Researcher: What is the target, and where does the binder sit?

Modeller: It is a PssE/Cps14G family polysaccharide biosynthesis glycosyltransferase from Lactobacillales, possibly just one domain. The site covers its C-terminal helix, the preceding loop and neighbouring helices. All structures and outcomes here are computed, and none comes from an experiment.

Researcher: The target sequence is MILLIVGTQKFQFNRLLMTIDKLIDEKKITERVVAQVGNSDYKPVNYEFQDFFDSNKFDLLMDEATLIITHGGVGSIVSALKKNKKVIVVPRLKKYNEHIDDHQLEIVEEFKKRKHILLNTNLNDLYSDLCNIEYFKPNLYKKDSNRMLYEIDKFISEIN

The starting 94-residue minibinder is GLEEFKRSTKRRSSALLRQMRELAKPEDIDMPKMVSLAFQIFAILGNFYAATRAGQLKFHRFRLKVLQLLMLGHGVNFDDDVRATAKRIAELEA

Structure prediction before any mutation:
């Protein structure tokens, strides 16, 4: 089962939802898809969807999922990684009016650099990413306070 | 005077950092408390650097880095705080 998470932001993410329907129509996605569509107006034709999942339902779907496709909310990424799920991130972009700005890209790029996720910045490549994710070996995600504590310590010690 | 303000700032923020280090030792971190301690440090250091444009810029760059490390390391959502901090940095650089 593929779990699709577009987030709860006010902005539309119809571009992703429509792309998934197209890929199912083209028989390029044959697995069951379940989506949280949030505030997006597009209503999927070929897959199950709900506007919002409560935390119990979300946790159960996350456990059942073999692949997570997400807009790049940090909470969704970390929840999936803690459960050792493969993750494709398709970030919301300002140029498509999907978000107020592109600030989330910095954090998503860091997850990519650490080899935790596969990043898709062009939906024309989503099918290729779906094929490649089968062979992607994500690095184990672990909680990490050490880098943060170091930076705080450094900043305090620089008070002359 | 300024020297006492520096010493007080260092002492107070270092005490909070020690609490954060203790909080980070167990496997199950009390994240609400960790976040609270981080924001208390932001308040102390932000006040110390508030007087000059250069100080404010230095502080907000630090704030942004720490917020992002909390997001990366623990998955806490600071999207609104990051946006506000980045906007402030852009204003200060203009």
């Amino acid at each position: 089962m593929i779990l699709l998470i577009v987030g709860t932001q006010k902005f539309q993410f119809n571009r992703l939802l429509m792309t998934i329907d197209k890929l199912i129509d083209e028989k390029k996605i044959t697995e069951r898809v379940v989506a949280q569509v949030g505030n997006s107006d597009y209503k999927p034709v070929n897959y199950e969807f709900q506007d919002f999942f409560d935390s119990n339902k979300f946790d159960l779907l996350m456990d059942e999922a073999t692949l997570i496709i997400t807009h790049g909310g940090v909470g969704s990424i970390v929840s999936a990684l803690k459960k050792n799920k493969k993750v494709i991130v398709v970030p919301r972009l300002k140029k498509y009016n999907e978000h107020i700005d592109d600030h989330q890209l910095e954090i998503v790029e860091e997850f990519k650099k650490r080899k935790h996720i596969l990043l898709n910045t062009n939906l024309n490549d989503l099918y290729s990413d779906l094929c490649n994710i089968e062979y992607f070996k994500p690095n184990l995600y672990k909680k990490d306070s050490n880098r943060m504590l170091y930076e705080i310590d450094k900043f305090i010690s620089e008070i002359n | 005077g300024l020297e006492e303000f520096k010493r007080s700032t260092k002492r107070r923020s270092s005490a909070l950092l020690r609490q954060m280090r203790e909080l980070a030792k167990p496997e199950d971190i009390d994240m609400p408390k960790m976040v609270s301690l981080a924001f208390q440090i932001f308040a102390i250091l932000g006040n110390f650097y508030a007087a000059t444009r250069a100080g404010q810029l230095k502080f907000h760059r630090f704030r942004l880095k720490v917020l992002q490390l909390l997001m990366l390391g623990h998955g806490v959502n600071f999207d609104d705080d990051v946006r506000a901090t980045a906007k402030r940095i852009a204003e200060l650089e203009a």

How do they meet?

Modeller: Binder helices 1 to 3 surround the target's Met148, Leu149, Ile152, Phe155, Ile156 and Ile159. The end of binder helix 3 meets target Tyr141 to Ser145, and helix 4 reaches target Asp101 and His103. Residues numbered above 94 are always the target's. Each variant is compared with the parent, the best design so far.

Researcher: What does K6F/I29L do?

Modeller: Predicted affinity decreases. In helix 1, Phe6 still contacts Ile159 and Asn160, but cannot make lysine's hydrogen bond to the Asn160 backbone. In the binder's loop, Leu29 loses isoleucine's contact with Lys143. Either could matter.

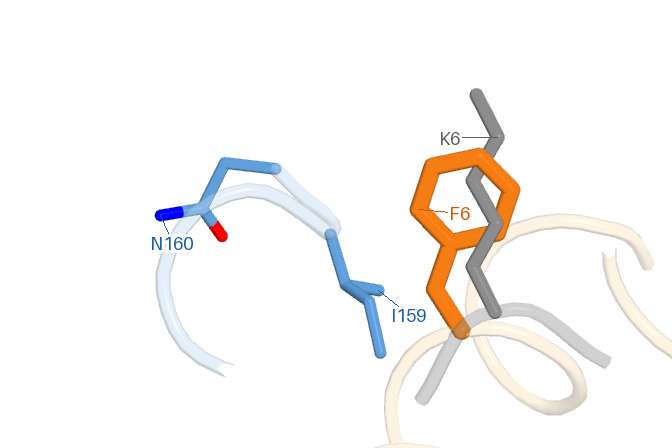
K6F beside target Ile159 and Asn160, with the old side chain gray, the new orange and target residues blue. Each close-up shows one of several predicted models, with close polar atoms joined by dashes; the text goes by what most predictions agree on, which may be fewer bonds.

Researcher: And K6T/M34F?

Modeller: It underperforms in silico. The short Thr6 hardly reaches Ile159 or Asn160. In helix 2, Phe34 meets Met148 and Leu149 more fully than methionine did, but binder Met20 and Arg21 each lose a contact there, perhaps through crowding.

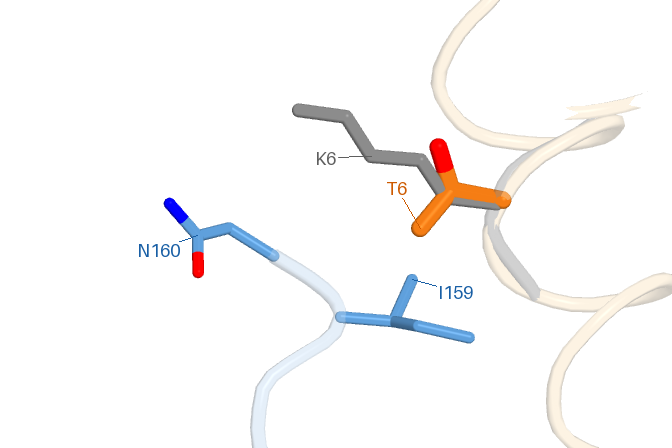
K6T near target Ile159 and Asn160, with the old binder overlaid on the new pose.

Researcher: What about L17Y/Y49H?

Modeller: Predicted affinity is essentially unchanged, so the parent stays. Tyr17 in helix 1 keeps leucine's contacts except Ile156, which binder Leu45 picks up. His49, like tyrosine, rests against Phe155. These substitutes seem to cover enough of the same surface, although binder Arg21 loses its salt bridge to Asp153.

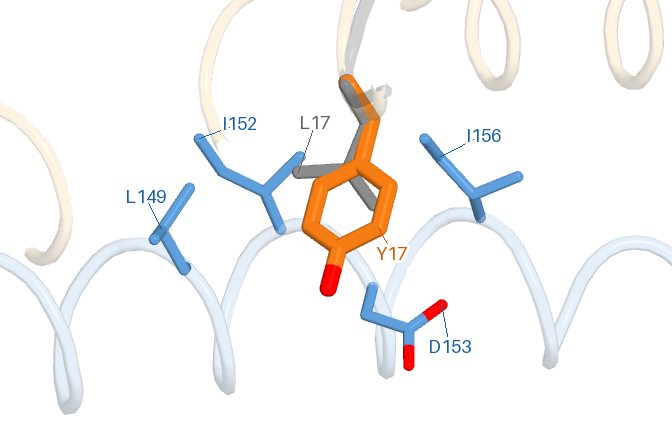
L17Y among target Leu149, Ile152, Asp153 and Ile156.

Researcher: How does E27N/H74W fare?

Modeller: It is computed to be unfavorable. Neutral Asn27 gives up the binder loop's salt bridge and backbone hydrogen bond to Lys143. Binder Trp74, ending helix 3, gains Met148 but loses histidine's hydrogen bonds to Tyr141 and Ser145. Extra bulk apparently cannot replace these polar links.

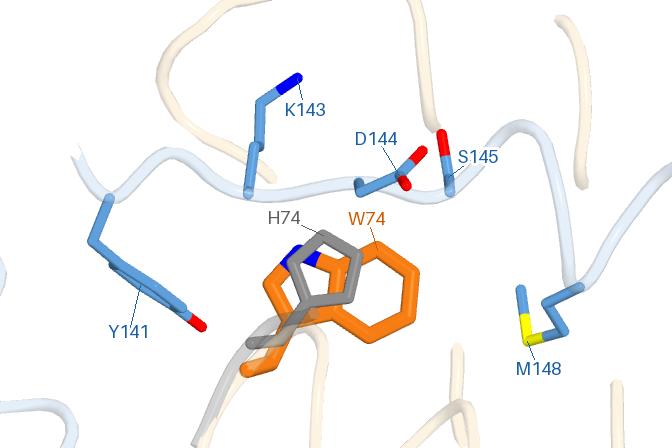
H74W beside target Tyr141, Lys143, Asp144, Ser145 and Met148.

Researcher: And K10D/F62Y?

Modeller: The model finds it about as likely to bind, and the parent is kept. Asp10 loses lysine's hydrogen bond to the Ile159 backbone, while Tyr62 in helix 3 preserves the aromatic packing against Ile152 and Phe155. New contacts, including a salt bridge from binder Lys58 to Glu158, may compensate.

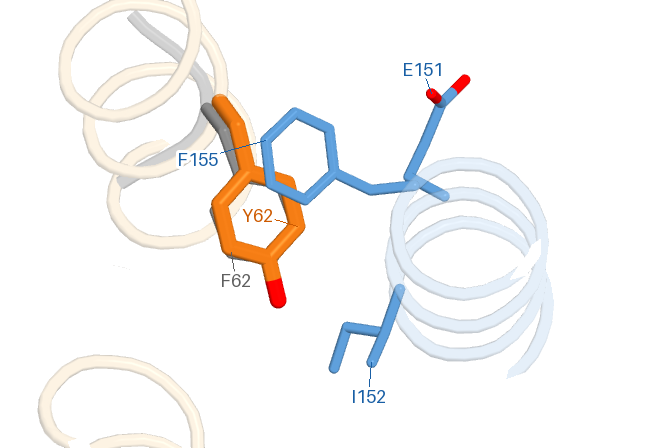
F62Y with target Glu151, Ile152 and Phe155.

Researcher: What happens with L45K/V66P?

Modeller: Predicted affinity decreases sharply, and no reliable pose emerges. Binder Leu45 previously touched Phe155, and Val66 touched Met148 and Ile152. Lysine brings charge to a hydrophobic patch, and proline removes a backbone hydrogen bond donor within helix 3. Either could be disruptive.

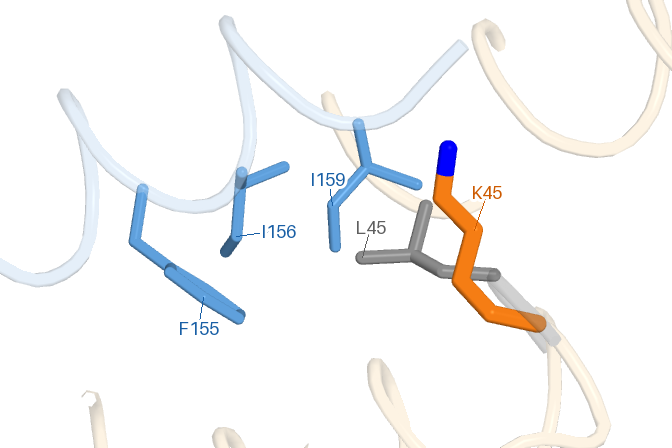
L45K with target Phe155, Ile156 and Ile159.

Researcher: And M71V/G75Q?

Modeller: It is far less likely to bind, by the model. Val71 retains methionine's contacts with target Val74 and Ile107 and adds Phe111. Binder Gln75 hydrogen-bonds to target Lys82 and Tyr141, which glycine did not. Binder Gly73 loses its Tyr141 bond, but the contacts hardly explain such a drop. The turn after helix 3 may need glycine's flexibility.

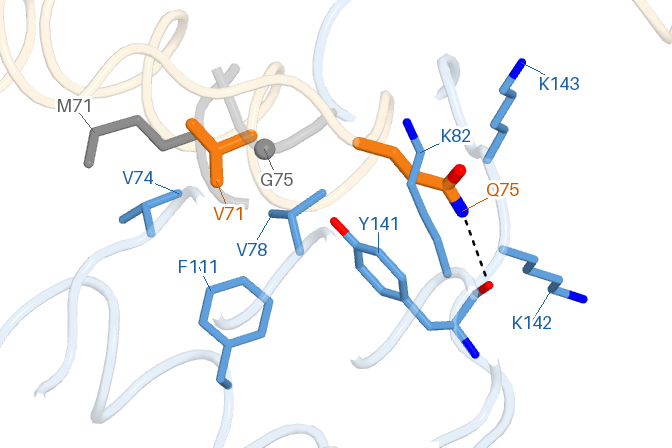
M71V and G75Q near target Val74, Val78, Lys82, Phe111 and Tyr141.

Researcher: What does D28K/F48M give?

Modeller: This variant underperforms in silico. Met48 in helix 2 contacts Ile159, as phenylalanine did. Binder Asp28 only grazed Lys143, and lysine there has no lasting contact. The added positive charge may unsettle the loop, since neighbouring Glu27 loses its backbone bond to Lys143. Hydrogen bonds to Glu106 and Tyr141 also disappear.

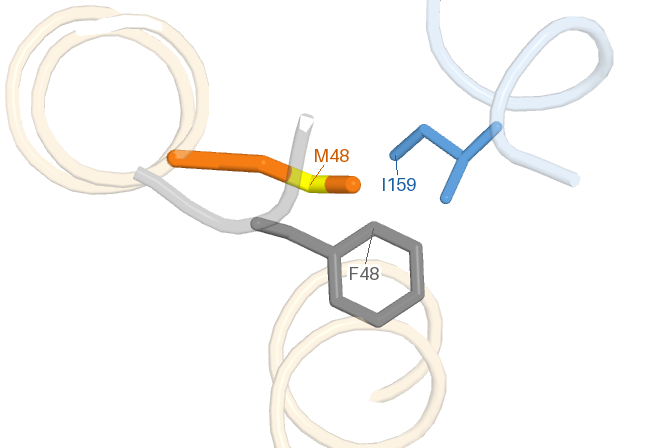
F48M beside target Ile159.

Researcher: And I29M/F62Y?

Modeller: Predicted affinity decreases. Tyr62 again preserves its packing, while Met29 leaves Lys143 and only brushes Ser145. Since F62Y was tolerated alongside K10D, the loop mutation is the likelier cause, though it is not isolated.

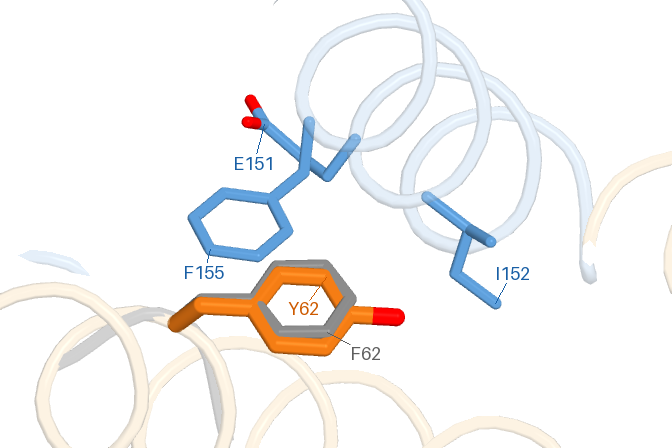
F62Y near target Glu151, Ile152 and Phe155, with the old binder overlaid on the new pose.

Researcher: How about P32E/A90E?

Modeller: It is computed to be strongly unfavorable. Neither original residue held a target contact, and only Glu90 in helix 4 gains one, with Ile100. Hydrogen bonds from binder Glu27, Gln68 and Gly73 vanish. The cause is unclear, but the glutamates may disturb the binder's fold or seating.

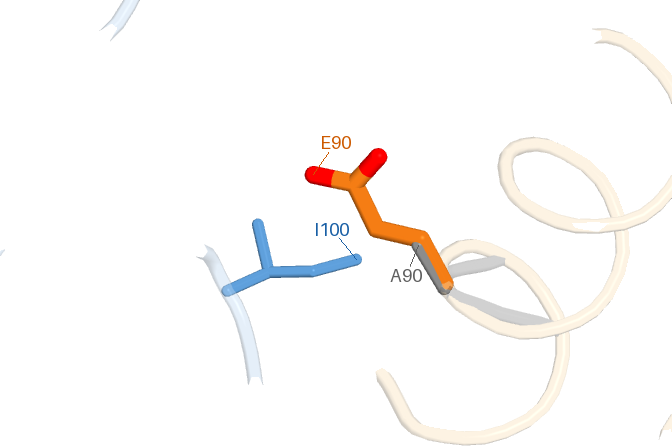
A90E near target Ile100, with the old binder overlaid on the new pose.

Researcher: And E27Q/V66A?

Modeller: By the model, it is less likely to bind. Gln27 loses both the salt bridge and the backbone bond to Lys143. Ala66 leaves Ile152 and scarcely reaches Met148, probably underfilling the space valine occupied.

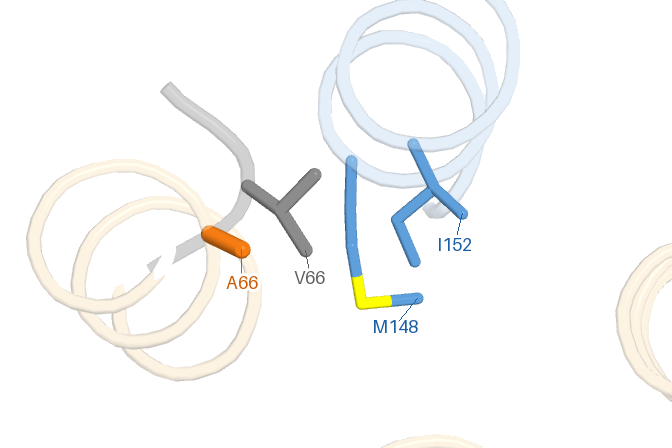
V66A beside target Met148 and Ile152.

Researcher: What about R21Q/F78L?

Modeller: It outperforms in silico and becomes the parent. Gln21 in helix 1 keeps Leu149 but gives up the Asp153 salt bridge, which appears dispensable. Binder loop position 78 has no persistent target contact before or after. Binder Met34 now engages Met148, and His74 engages Asp144. Better seating is plausible, but neither mutation can be credited alone.

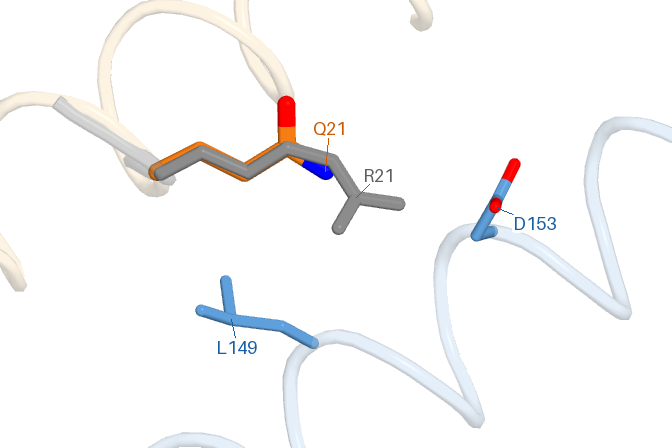
R21Q beside target Leu149 and Asp153.

Researcher: On that parent, what does K10P/L17M do?

Modeller: Predicted affinity decreases greatly. Pro10 still touches Ile159, while Met17 loses leucine's contacts with Leu149 and Ile156. Binder Lys6 and Met20 also lose contacts. Proline may distort helix 1, especially as earlier variants tolerated other residues at both positions.

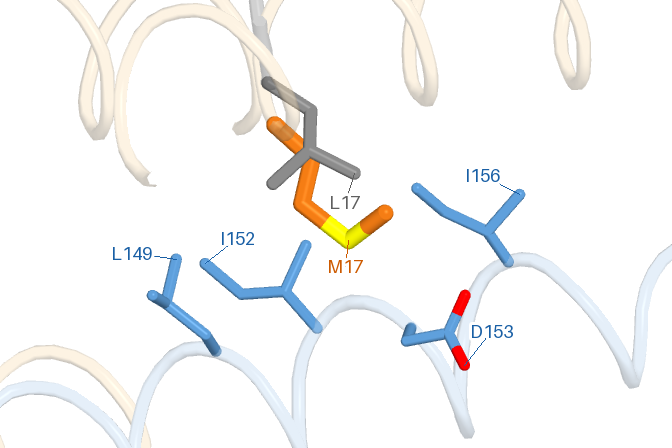
L17M among target Leu149, Ile152, Asp153 and Ile156.

Researcher: And N77D/A86K?

Modeller: Predicted affinity increases, making this the new parent. In helix 4, Lys86 exchanges alanine's contact with His103 for a salt bridge to Glu106. Binder Asp77, like asparagine, only skims target Val74. The charge pair is the more visible explanation, though the mutations come together.

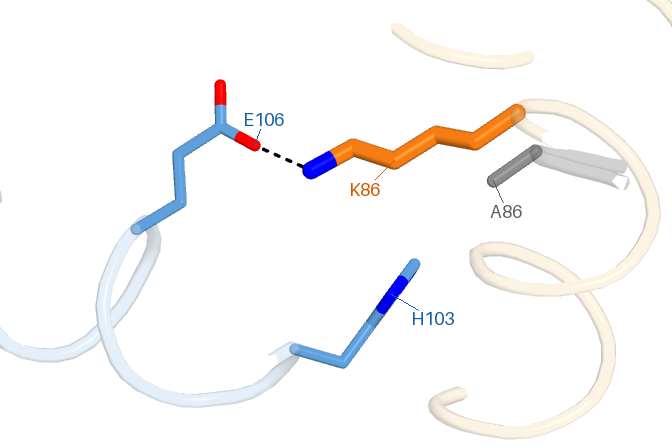
A86K with target His103 and Glu106.

Researcher: How does I29S/R83L compare?

Modeller: It is computed to be unfavorable. Ser29 replaces packing against Lys143 with a hydrogen bond. Leu83 in helix 4 touches Ile100 and His103 but forfeits arginine's salt bridge to Asp101, and binder His74 loses Asp144. The new contacts seem insufficient compensation.

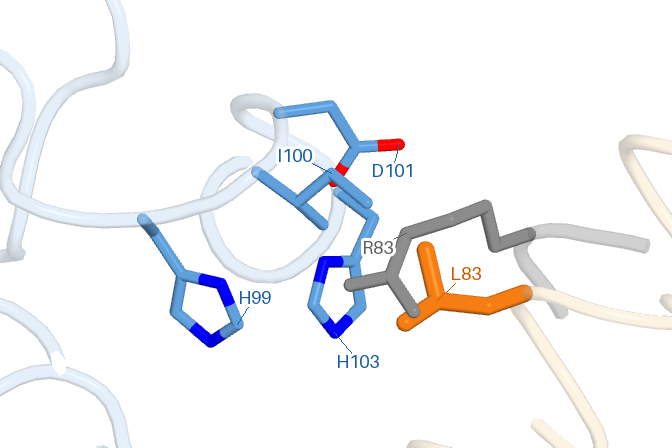
R83L near target His99, Ile100, Asp101 and His103.

Researcher: And F62V/G75T?

Modeller: It underperforms badly in silico. The smaller Val62 keeps Phe155 but loses Ile152. Binder Thr75 adds a hydrogen bond to target Lys82, yet contacts with Leu149, Met148 and Asp144 disappear elsewhere. A cavity, a strained turn or both could be responsible.

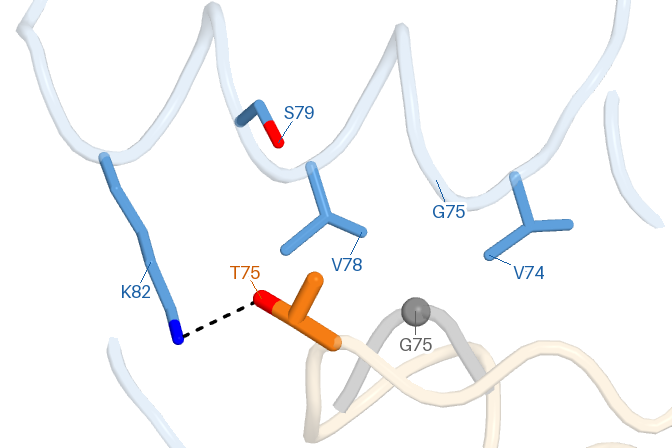
G75T near target Val74, Gly75, Val78, Ser79 and Lys82.

Researcher: Which design comes out best overall?

Modeller: The one carrying R21Q/N77D/F78L/A86K. It is predicted to bind far better than the start, with a confidently modelled interface.

Its sequence is GLEEFKRSTKRRSSALLRQMQELAKPEDIDMPKMVSLAFQIFAILGNFYAATRAGQLKFHRFRLKVLQLLMLGHGVDLDDDVRATKKRIAELEA

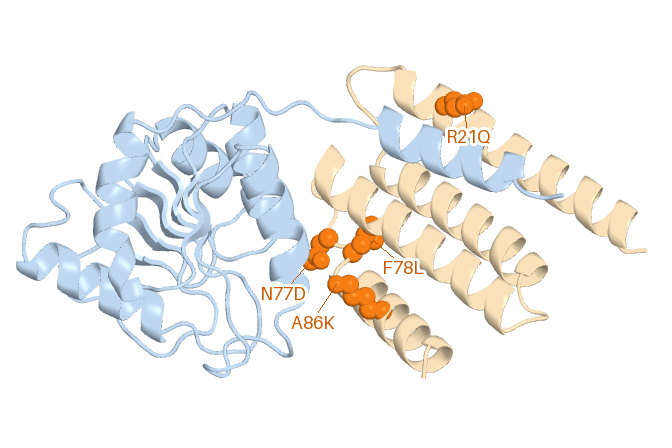
The final complex, with the target pale blue, the binder pale orange and side chains differing from the start as orange spheres.

Researcher: So what does this target want from a binder?

Modeller: The predictions favor hydrophobic cover for its C-terminal helix from binder Leu17, Met20, Leu45, Phe48, Val66, Leu69 and an aromatic residue at 62. Binder Leu72 fits against Ile107 and Phe111. Around these, they favor binder Lys6 at Asn160, Glu27 and Ile29 at Lys143, and Gly73 and His74 hydrogen-bonding to the Tyr141 to Ser145 stretch. Positive binder residues suit the acidic edges: Lys65 with Glu151, Arg83 with Asp101 and Lys86 with Glu106.

Because the mutations come in pairs, the cautions are inferences. The predictions argue against prolines within helices, charge at binder position 45, smaller side chains at 62 or 66, and replacing binder Gly75, even when that adds contacts.